Interviewer: The target is an acylphosphatase from Chitinophagaceae: MPTQEWTISGRVQGVFYRASARQKAETLGLTGWVKNLPDGSVRLRATGPDGALAAMEAWCKVGPPGARVTEMQAQMLPEEQFDGFQIIR

The starting nanobody, numbered sequentially along its chain, is: EVQLVESGGGLVQAGGSLRLSCVASGIILEKNIMAWYRQPPGNERDWVATIFRELIFYADSVKGRFTVSRDNAKNTLYLQMNSLEPEDTATYYCWDADKDIWGQGTLVTVSS

Predicted starting complex, target first:
């Protein structure tokens, strides 16, 4: 199954972005992680089927109600396996 | 009580067109991540398209042939399907990703 990574910029920390992302990823059956970066962005890496990854990407571009996404970078990575979906440091 | 009701499915010849509708109650479609999925006979559900606000994404297999739109006044999501192929035969579902709620589905059969 493919692995994708997104780096999401804007007002995305302190707005429940990571908790909301985990909940969404779990509903979609994705495994991976999400974390805050020191520059104020959020990074998310996920493995799953293409439809689940596309839904996750759509969600990431908007985020929870308090978020304001200004930019998102996406890249495909070599396949990586994860245990569930975790919020990490 | 949130409900999603799909309609517009039916039998259509290959190369033809069909427009599906998903009417929502209990939510405001424009605020939620909505998707179309399809389940071919004997197979799992496949992602077709996702819409959130002005953002729309399509599966590669339907790009250029299918178009998603939303009528906010009618709280209705649409899937316009053109250039239909027998491989598009499936039950089509709309899905609210924020509430994790599915409609009942509408059957599309594409004959050769």
């Amino acid at each position: 199954m493919p692995t994708q990574e997104w780096t999401i910029s804007g007002r995305v920390q302190g707005v429940f972005y990571r908790a909301s992302a985990r909940q969404k990823a779990e509903t979609l059956g994705l495994t991976g992680w999400v974390k805050n970066l020191p520059d104020g962005s959020v990074r998310l890496r996920a493995t799953g089927p293409d439809g689940a990854l596309a839904a996750m990407e759509a969600w990431c571009k908007v985020g929870p109600p308090g978020a304001r996404v200004t930019e998102m970078q996406a890249q495909m990575l070599p396949e990586e396996q994860f245990d569930g979906f975790q919020i990490i440091r | 009580e949130v409900q999603l009701v799909e309609s517009g499915g039916g039998l259509v010849q290959a190369g033809g067109s069909l427009r599906l509708s998903c009417v929502a109650s209990g939510i405001i479609l424009e605020k939620n991540i909505m998707a179309w999925y399809r389940q071919p006979p004997g197979n799992e559900r496949d992602w077709v398209a996702t819409i959130f606000r002005e953002l729309i994404f399509y599966a590669d297999s339907v790009k250029g042939r299918f178009t998603v739109s939303r009528d906010n006044a009618k709280n209705t999501l649409y899937l316009q399907m053109n250039s239909l192929e027998p491989e598009d035969t499936a039950t089509y579902y709309c899905w609210d990703a924020d509430k994790d709620i599915w409609g009942q589905g509408t059957l599309v059969t594409v004959s050769s």

Designer: All the structures and binding outcomes here are computed, not measured.

Interviewer: True or false: Ile33Leu, in the nanobody's CDR1, strengthens predicted binding.

Designer: False; predicted binding gets weaker. Ile33 rests against the target's Trp59, whereas the leucine variant has no reliable docked arrangement. Leucine is just as hydrophobic but branches farther from the backbone, so shape probably matters here. Ile33 stays.

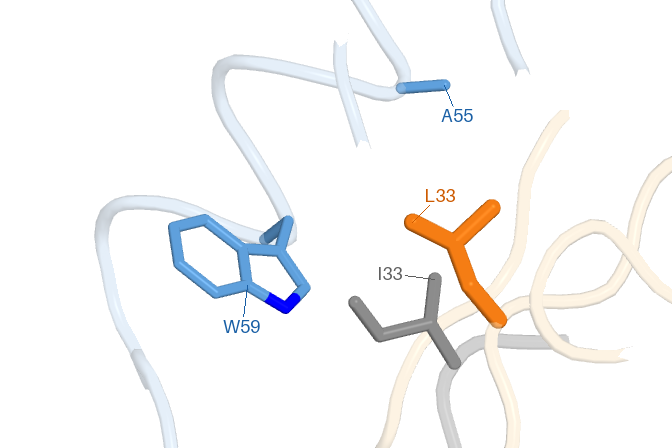
Ile33Leu beside the target's Ala55 and Trp59, with the old side chain gray, the new one orange and target residues blue. Each close-up shows one of several predicted models, with close polar atoms joined by dashes; the text follows the consensus of the predictions, so the two can differ.

Interviewer: Rank Ile33Arg against the starting design: which is predicted to bind more strongly?

Designer: The starting design. Again the variant finds no dependable placement on the target. A long, charged arginine seems a poor substitute for a compact hydrocarbon against the target's Trp59, and it is dropped.

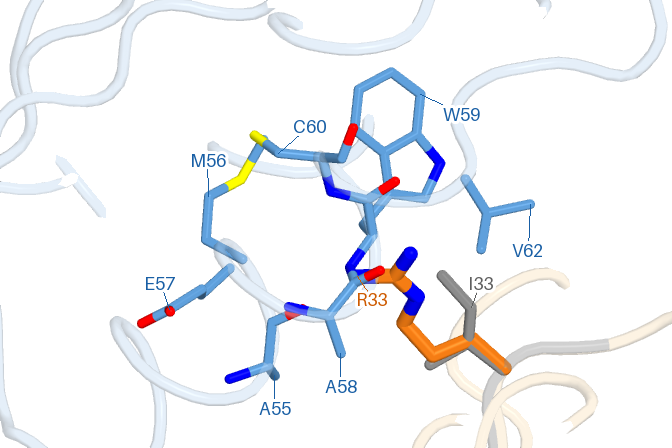
Ile33Arg laid onto the earlier design's pose, with target residues including Ala55, Ala58, Trp59 and Val62.

Interviewer: Is the nanobody expected to bind better with Leu55Tyr, in CDR2?

Designer: Yes, far better in the prediction. Leucine lies against the target's Lys61, and tyrosine keeps that contact while also reaching Val62. Its ring can cover the hydrocarbon part of the lysine, and its hydroxyl may suit the polar surroundings, though which feature matters is uncertain. This becomes the best design so far.

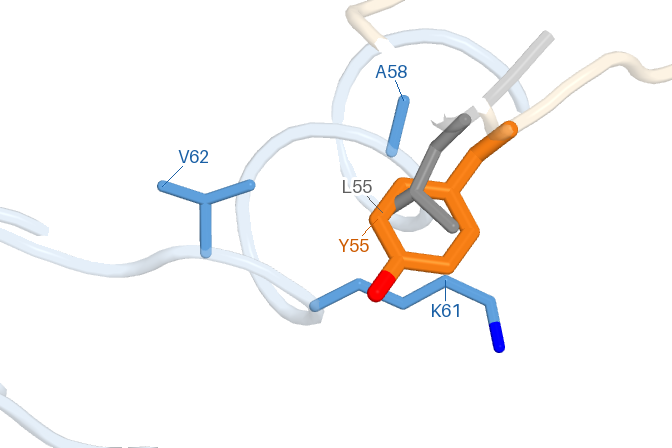
Leu55Tyr with the target's Ala58, Lys61 and Val62.

Interviewer: Does a variant combining Lys31Asn in CDR1, Glu54Gly in CDR2 and Asp100Asn in CDR3 show enhanced predicted affinity?

Designer: Yes, predicted affinity is enhanced, and all three are carried forward. None of these positions touches the target consistently, before or after, so contacts don't explain the gain. Removing three charges or loosening a loop with glycine might help indirectly, but no single replacement can take the credit.

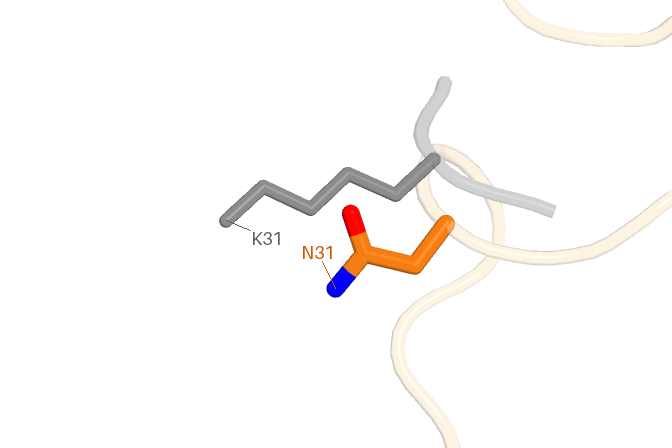
Lys31Asn, with no target residue close enough to be drawn.

Interviewer: Is Asp98Glu, in CDR3, a gain-of-affinity replacement in the model?

Designer: No, it reduces modelled affinity. Asp98 forms a salt bridge with the target's Lys24, and so does glutamate, so the pairing alone doesn't account for the difference. The longer, more flexible side chain may hold it less comfortably. Aspartate stays.

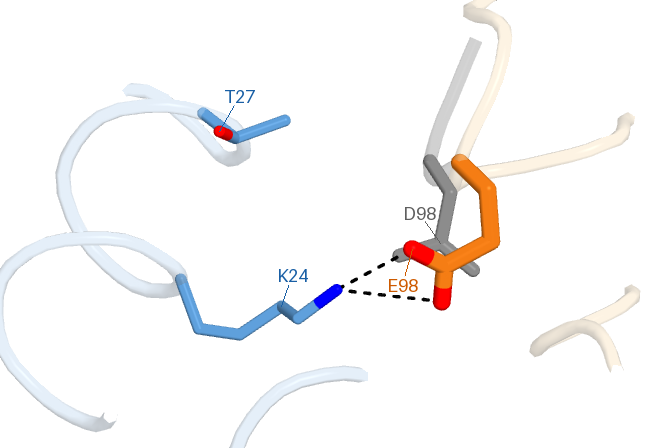
Asp98Glu with the target's Lys24 and Thr27.

Interviewer: Is predicted complex formation favored or disfavored by Tyr55Leu, which restores the original residue?

Designer: Disfavored. Leucine touches the target's Ala58 and Lys61, where tyrosine touches Lys61 and Val62. The preference for tyrosine over leucine therefore holds with the three newer replacements present, and Tyr55 remains.

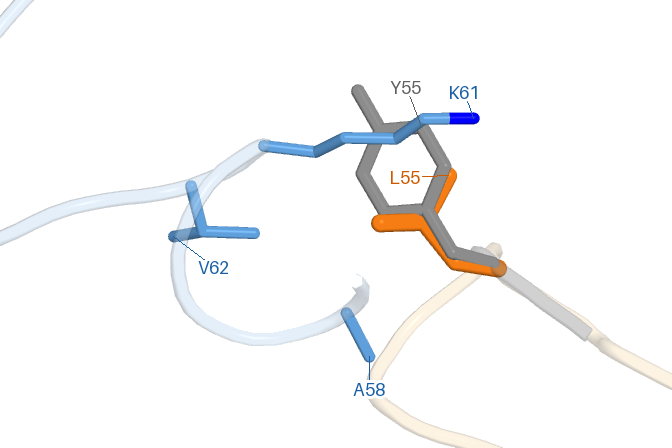
Tyr55Leu with the target's Ala58, Lys61 and Val62.

Interviewer: True or false: Phe52Ile and Tyr55Phe in CDR2, together with Ala97Ser in CDR3, strengthen predicted binding.

Designer: False; predicted binding gets much weaker, and the complex has no trustworthy arrangement. In the best design so far, Phe52 sits against the target's Ala58, Trp59 and Val62, Tyr55 meets Lys61 and Val62, and Ala97 grazes Thr27 and Leu28. Losing the ring at 52 is a plausible cause, but the variant also removes one hydroxyl and adds another. None of the three is kept.

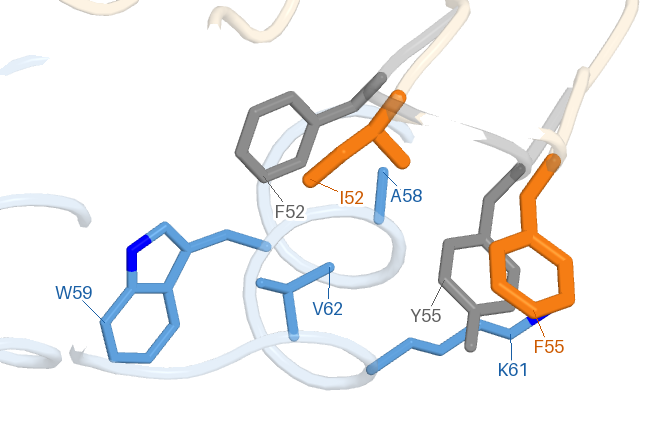
Phe52Ile and Tyr55Phe with the target's Ala58, Trp59, Lys61 and Val62.

Interviewer: Rank a variant with Ile33Val, Arg53Leu and Phe57Val against the best design so far: which is predicted to bind more strongly?

Designer: The best design so far, by a wide margin. There, Ile33 contacts the target's Lys24, Ala55 and Trp59. In CDR2, Arg53 just brushes the target's Val62, and Phe57 covers Glu57, Ala58 and Lys61. The variant cannot be placed with confidence and is set aside. Shrinking three side chains may remove too much packing, though their effects can't be separated.

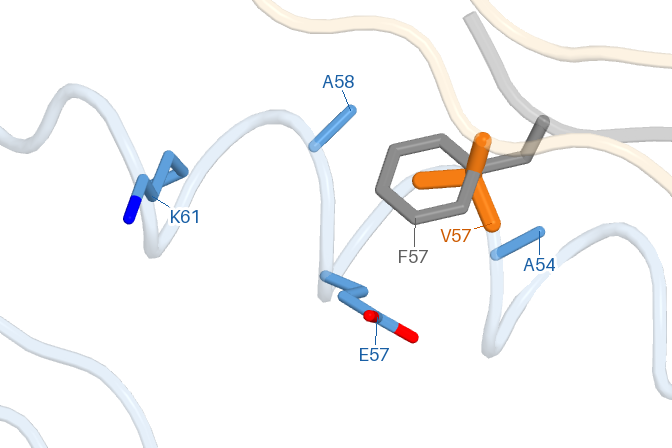
Phe57Val with the target's Ala54, Glu57, Ala58 and Lys61.

Interviewer: Is the nanobody expected to bind better with Phe52Val alone?

Designer: No, far worse in the prediction, with no convincing bound arrangement. Valine is probably too short to span the target's Ala58, Trp59 and Val62 as the phenyl ring does. That fits the earlier variant containing isoleucine here, and suggests that hydrophobicity alone is not enough. Phe52 stays.

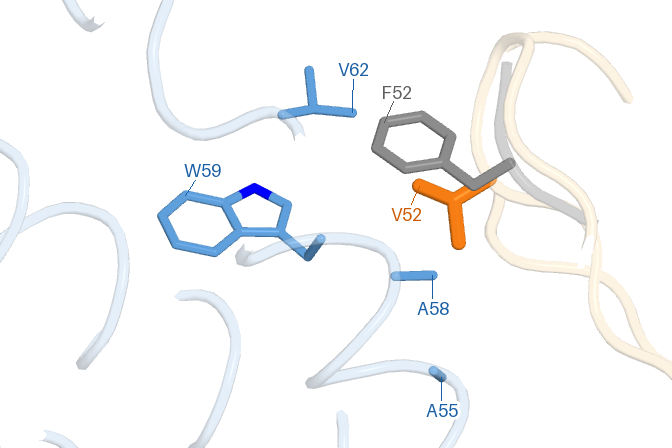
Phe52Val with the target's Ala55, Ala58, Trp59 and Val62.

Interviewer: Does the Thr50Lys variant, altered in CDR2, show enhanced predicted affinity?

Designer: No, predicted affinity is greatly diminished. Thr50 fits against the target's Ala54, while the lysine variant has no well-defined position on the target. A helix presenting a small alanine probably sits close, leaving little room for a long side chain or for water around its charge. Threonine is retained.

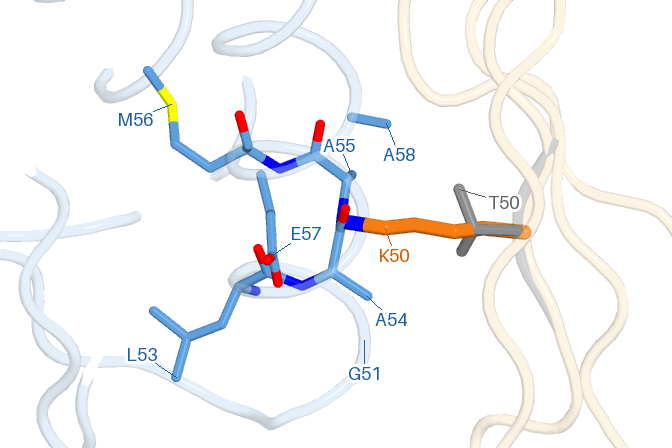
Thr50Lys laid onto the earlier design's pose, with target residues including Gly51, Ala54, Ala55 and Ala58.

Interviewer: Is Phe57Gly a gain-of-affinity replacement in the model?

Designer: No, it reduces modelled affinity and is discarded. The nanobody's Phe57 lies across the target's Glu57, Ala58 and Lys61, whereas glycine, lacking a side chain, makes no lasting contact. The likely cost is leaving that stretch of helix uncovered.

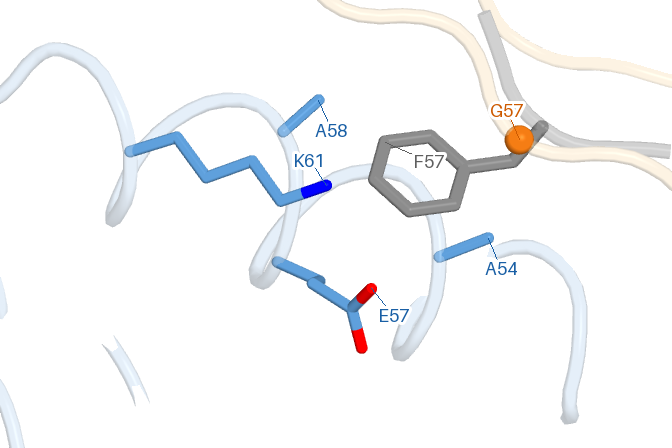
Phe57Gly with the target's Ala54, Glu57, Ala58 and Lys61.

Interviewer: Is predicted complex formation favored or disfavored by combining Leu29Ile, in CDR1, with Tyr55Leu and Phe57Ile?

Designer: Disfavored, so the set is not adopted. Position 29 makes no stable target contact either way. Leu55 keeps the target's Lys61 but loses Val62, and Ile57 trades Lys61 for Ala54 while keeping Glu57 and Ala58. The nanobody's Ile33 also loses touch with the target's Trp59. Tyr55Leu is unfavorable by itself, so this result says little about the other two replacements.

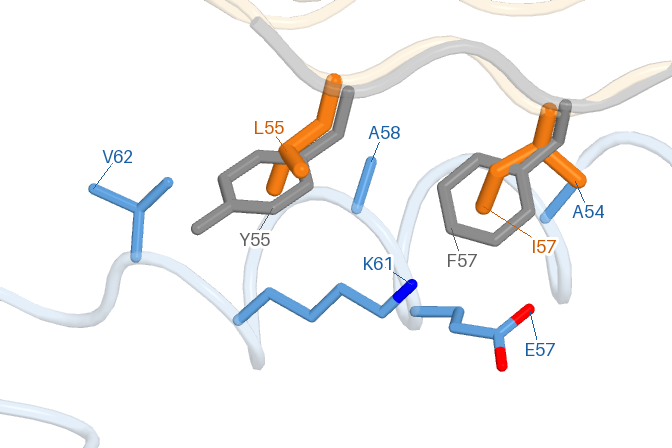
Phe57Ile and Tyr55Leu with the target's Ala54, Glu57, Ala58, Lys61 and Val62.

Interviewer: True or false: Ala97Gln strengthens predicted binding.

Designer: False; predicted binding gets much weaker. Ala97 only skims the target's Thr27 and Leu28, yet with glutamine no reliable complex emerges. A light contact need not mean spare room, and the larger, polar side chain may crowd the target or disturb CDR3. Alanine stays.

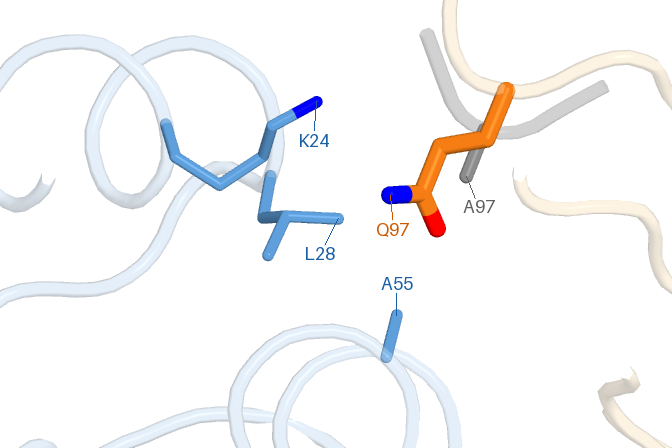
Ala97Gln with the target's Lys24, Leu28 and Ala55.

Interviewer: Rank Asp98Leu against the best design so far: which is predicted to bind more strongly?

Designer: The best design so far, and the gap is large. Leucine nestles against the target's Lys24, Thr27 and Leu28, but it cannot form the salt bridge, and the nanobody's Ile33 loses its own contact with Lys24. The added packing apparently fails to make up for the charge pair. Taken with the glutamate variant, this suggests that both charge and length matter, so Asp98 remains.

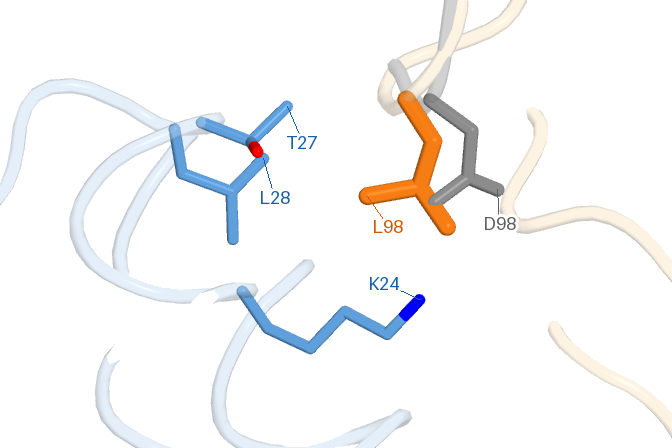
Asp98Leu with the target's Lys24, Thr27 and Leu28.

Interviewer: Is the nanobody expected to bind better with Phe57Ile on its own?

Designer: Yes, better in the prediction, making this the best design so far. Isoleucine keeps the target's Glu57 and Ala58, gives up Lys61 and picks up Ala54. A branched hydrocarbon may fit over those two alanines more snugly than a flat ring, while supplying the packing that glycine lacks. The earlier combination with Leu29Ile and Tyr55Leu evidently masks this benefit.

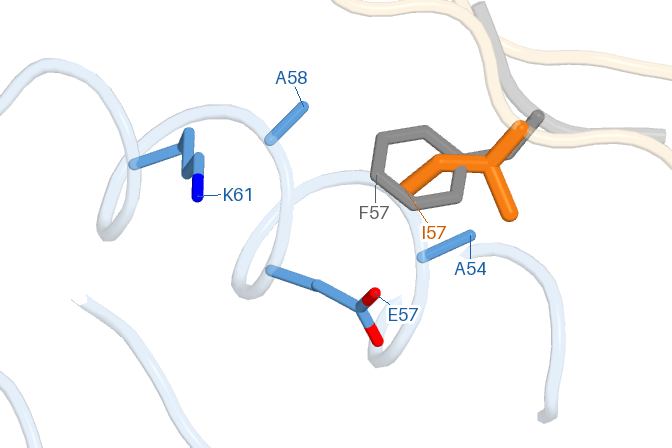
Phe57Ile with the target's Ala54, Glu57, Ala58 and Lys61.

Interviewer: Does the Tyr55Asn variant show enhanced predicted affinity?

Designer: No, predicted affinity is comparable, and Tyr55 stays. Asparagine touches the target's Lys61 without reaching Val62, so neither the ring nor the Val62 contact looks essential, at least with Ile57 present. Tyrosine and asparagine both offer a polar group that leucine lacks, which might suit the lysine's surroundings, but the contacts don't establish that.

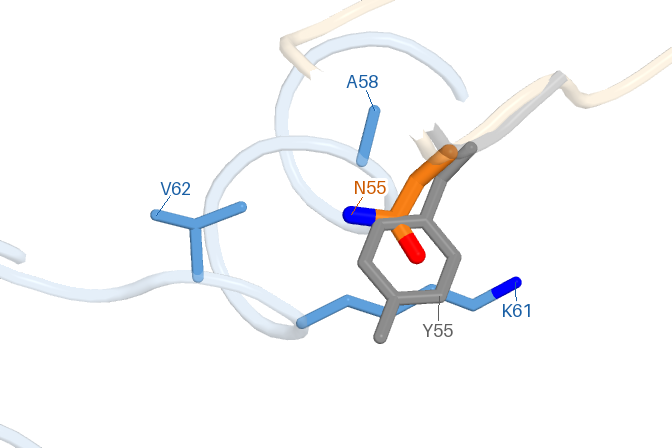
Tyr55Asn with the target's Ala58, Lys61 and Val62.

Interviewer: Does the combination of Tyr55Met, Ile57Asn and Ala97Val bring a gain of affinity in the model?

Designer: No, it sharply reduces modelled affinity and is rejected. Without a credible docked arrangement, the new side chains can't be assigned contacts. Methionine removes the hydroxyl near the target's Lys61, asparagine brings a polar group to Ala54 and Ala58, and valine adds bulk beside Thr27 and Leu28. Any of these could contribute.

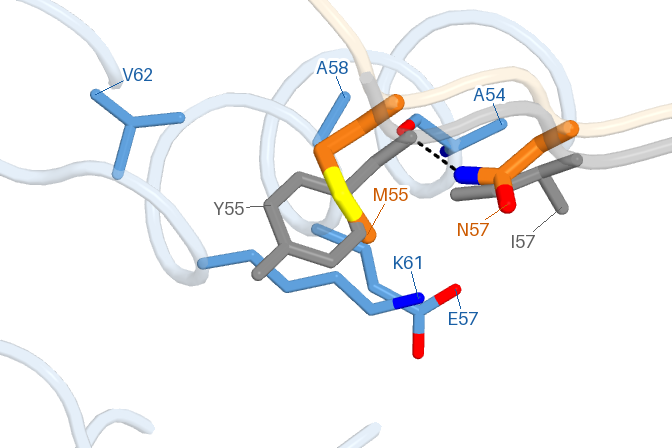
Ile57Asn and Tyr55Met with the target's Ala54, Glu57, Ala58, Lys61 and Val62.

Interviewer: Which design is best overall?

Designer: The one carrying Lys31Asn, Glu54Gly, Leu55Tyr, Phe57Ile and Asp100Asn. It is predicted to bind far better than the starting nanobody, with a confidently modelled interface. Its sequence is: EVQLVESGGGLVQAGGSLRLSCVASGIILENNIMAWYRQPPGNERDWVATIFRGYIIYADSVKGRFTVSRDNAKNTLYLQMNSLEPEDTATYYCWDADKNIWGQGTLVTVSS

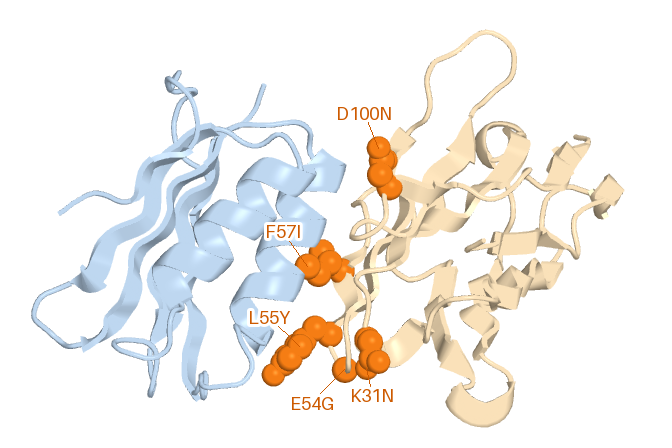
The whole final complex, with the target pale blue, the nanobody pale orange and the side chains that differ from the start as orange spheres.

Interviewer: What does this target want from a binder?

Designer: The predictions favor closely fitted hydrophobic side chains on a helical surface, plus one well-placed charge. The nanobody's Ile33 meets the target's Lys24, Ala55 and Trp59, and its aromatic Phe52 spans Ala58, Trp59 and Val62. At nanobody position 57, isoleucine over the target's Ala54, Glu57 and Ala58 is preferred to phenylalanine. At 98, the short, acidic aspartate is the favored partner for the target's Lys24.

Nanobody position 55, beside the target's Lys61, is more accommodating: tyrosine fares better than leucine, and asparagine about as well as tyrosine. Framework Trp47 rests on the target's Asp50, Gly51 and Ala54, and the nanobody's Arg53 touches Val62, but neither is varied alone, so their importance is unknown.

The predictions favor keeping the nanobody's Thr50 and Ala97 small. They argue against long, charged side chains at 33 or 50, leucine at 33, shrinking Phe52, removing the side chain at 57, and lengthening Asp98 or trading its charge for hydrophobic contact.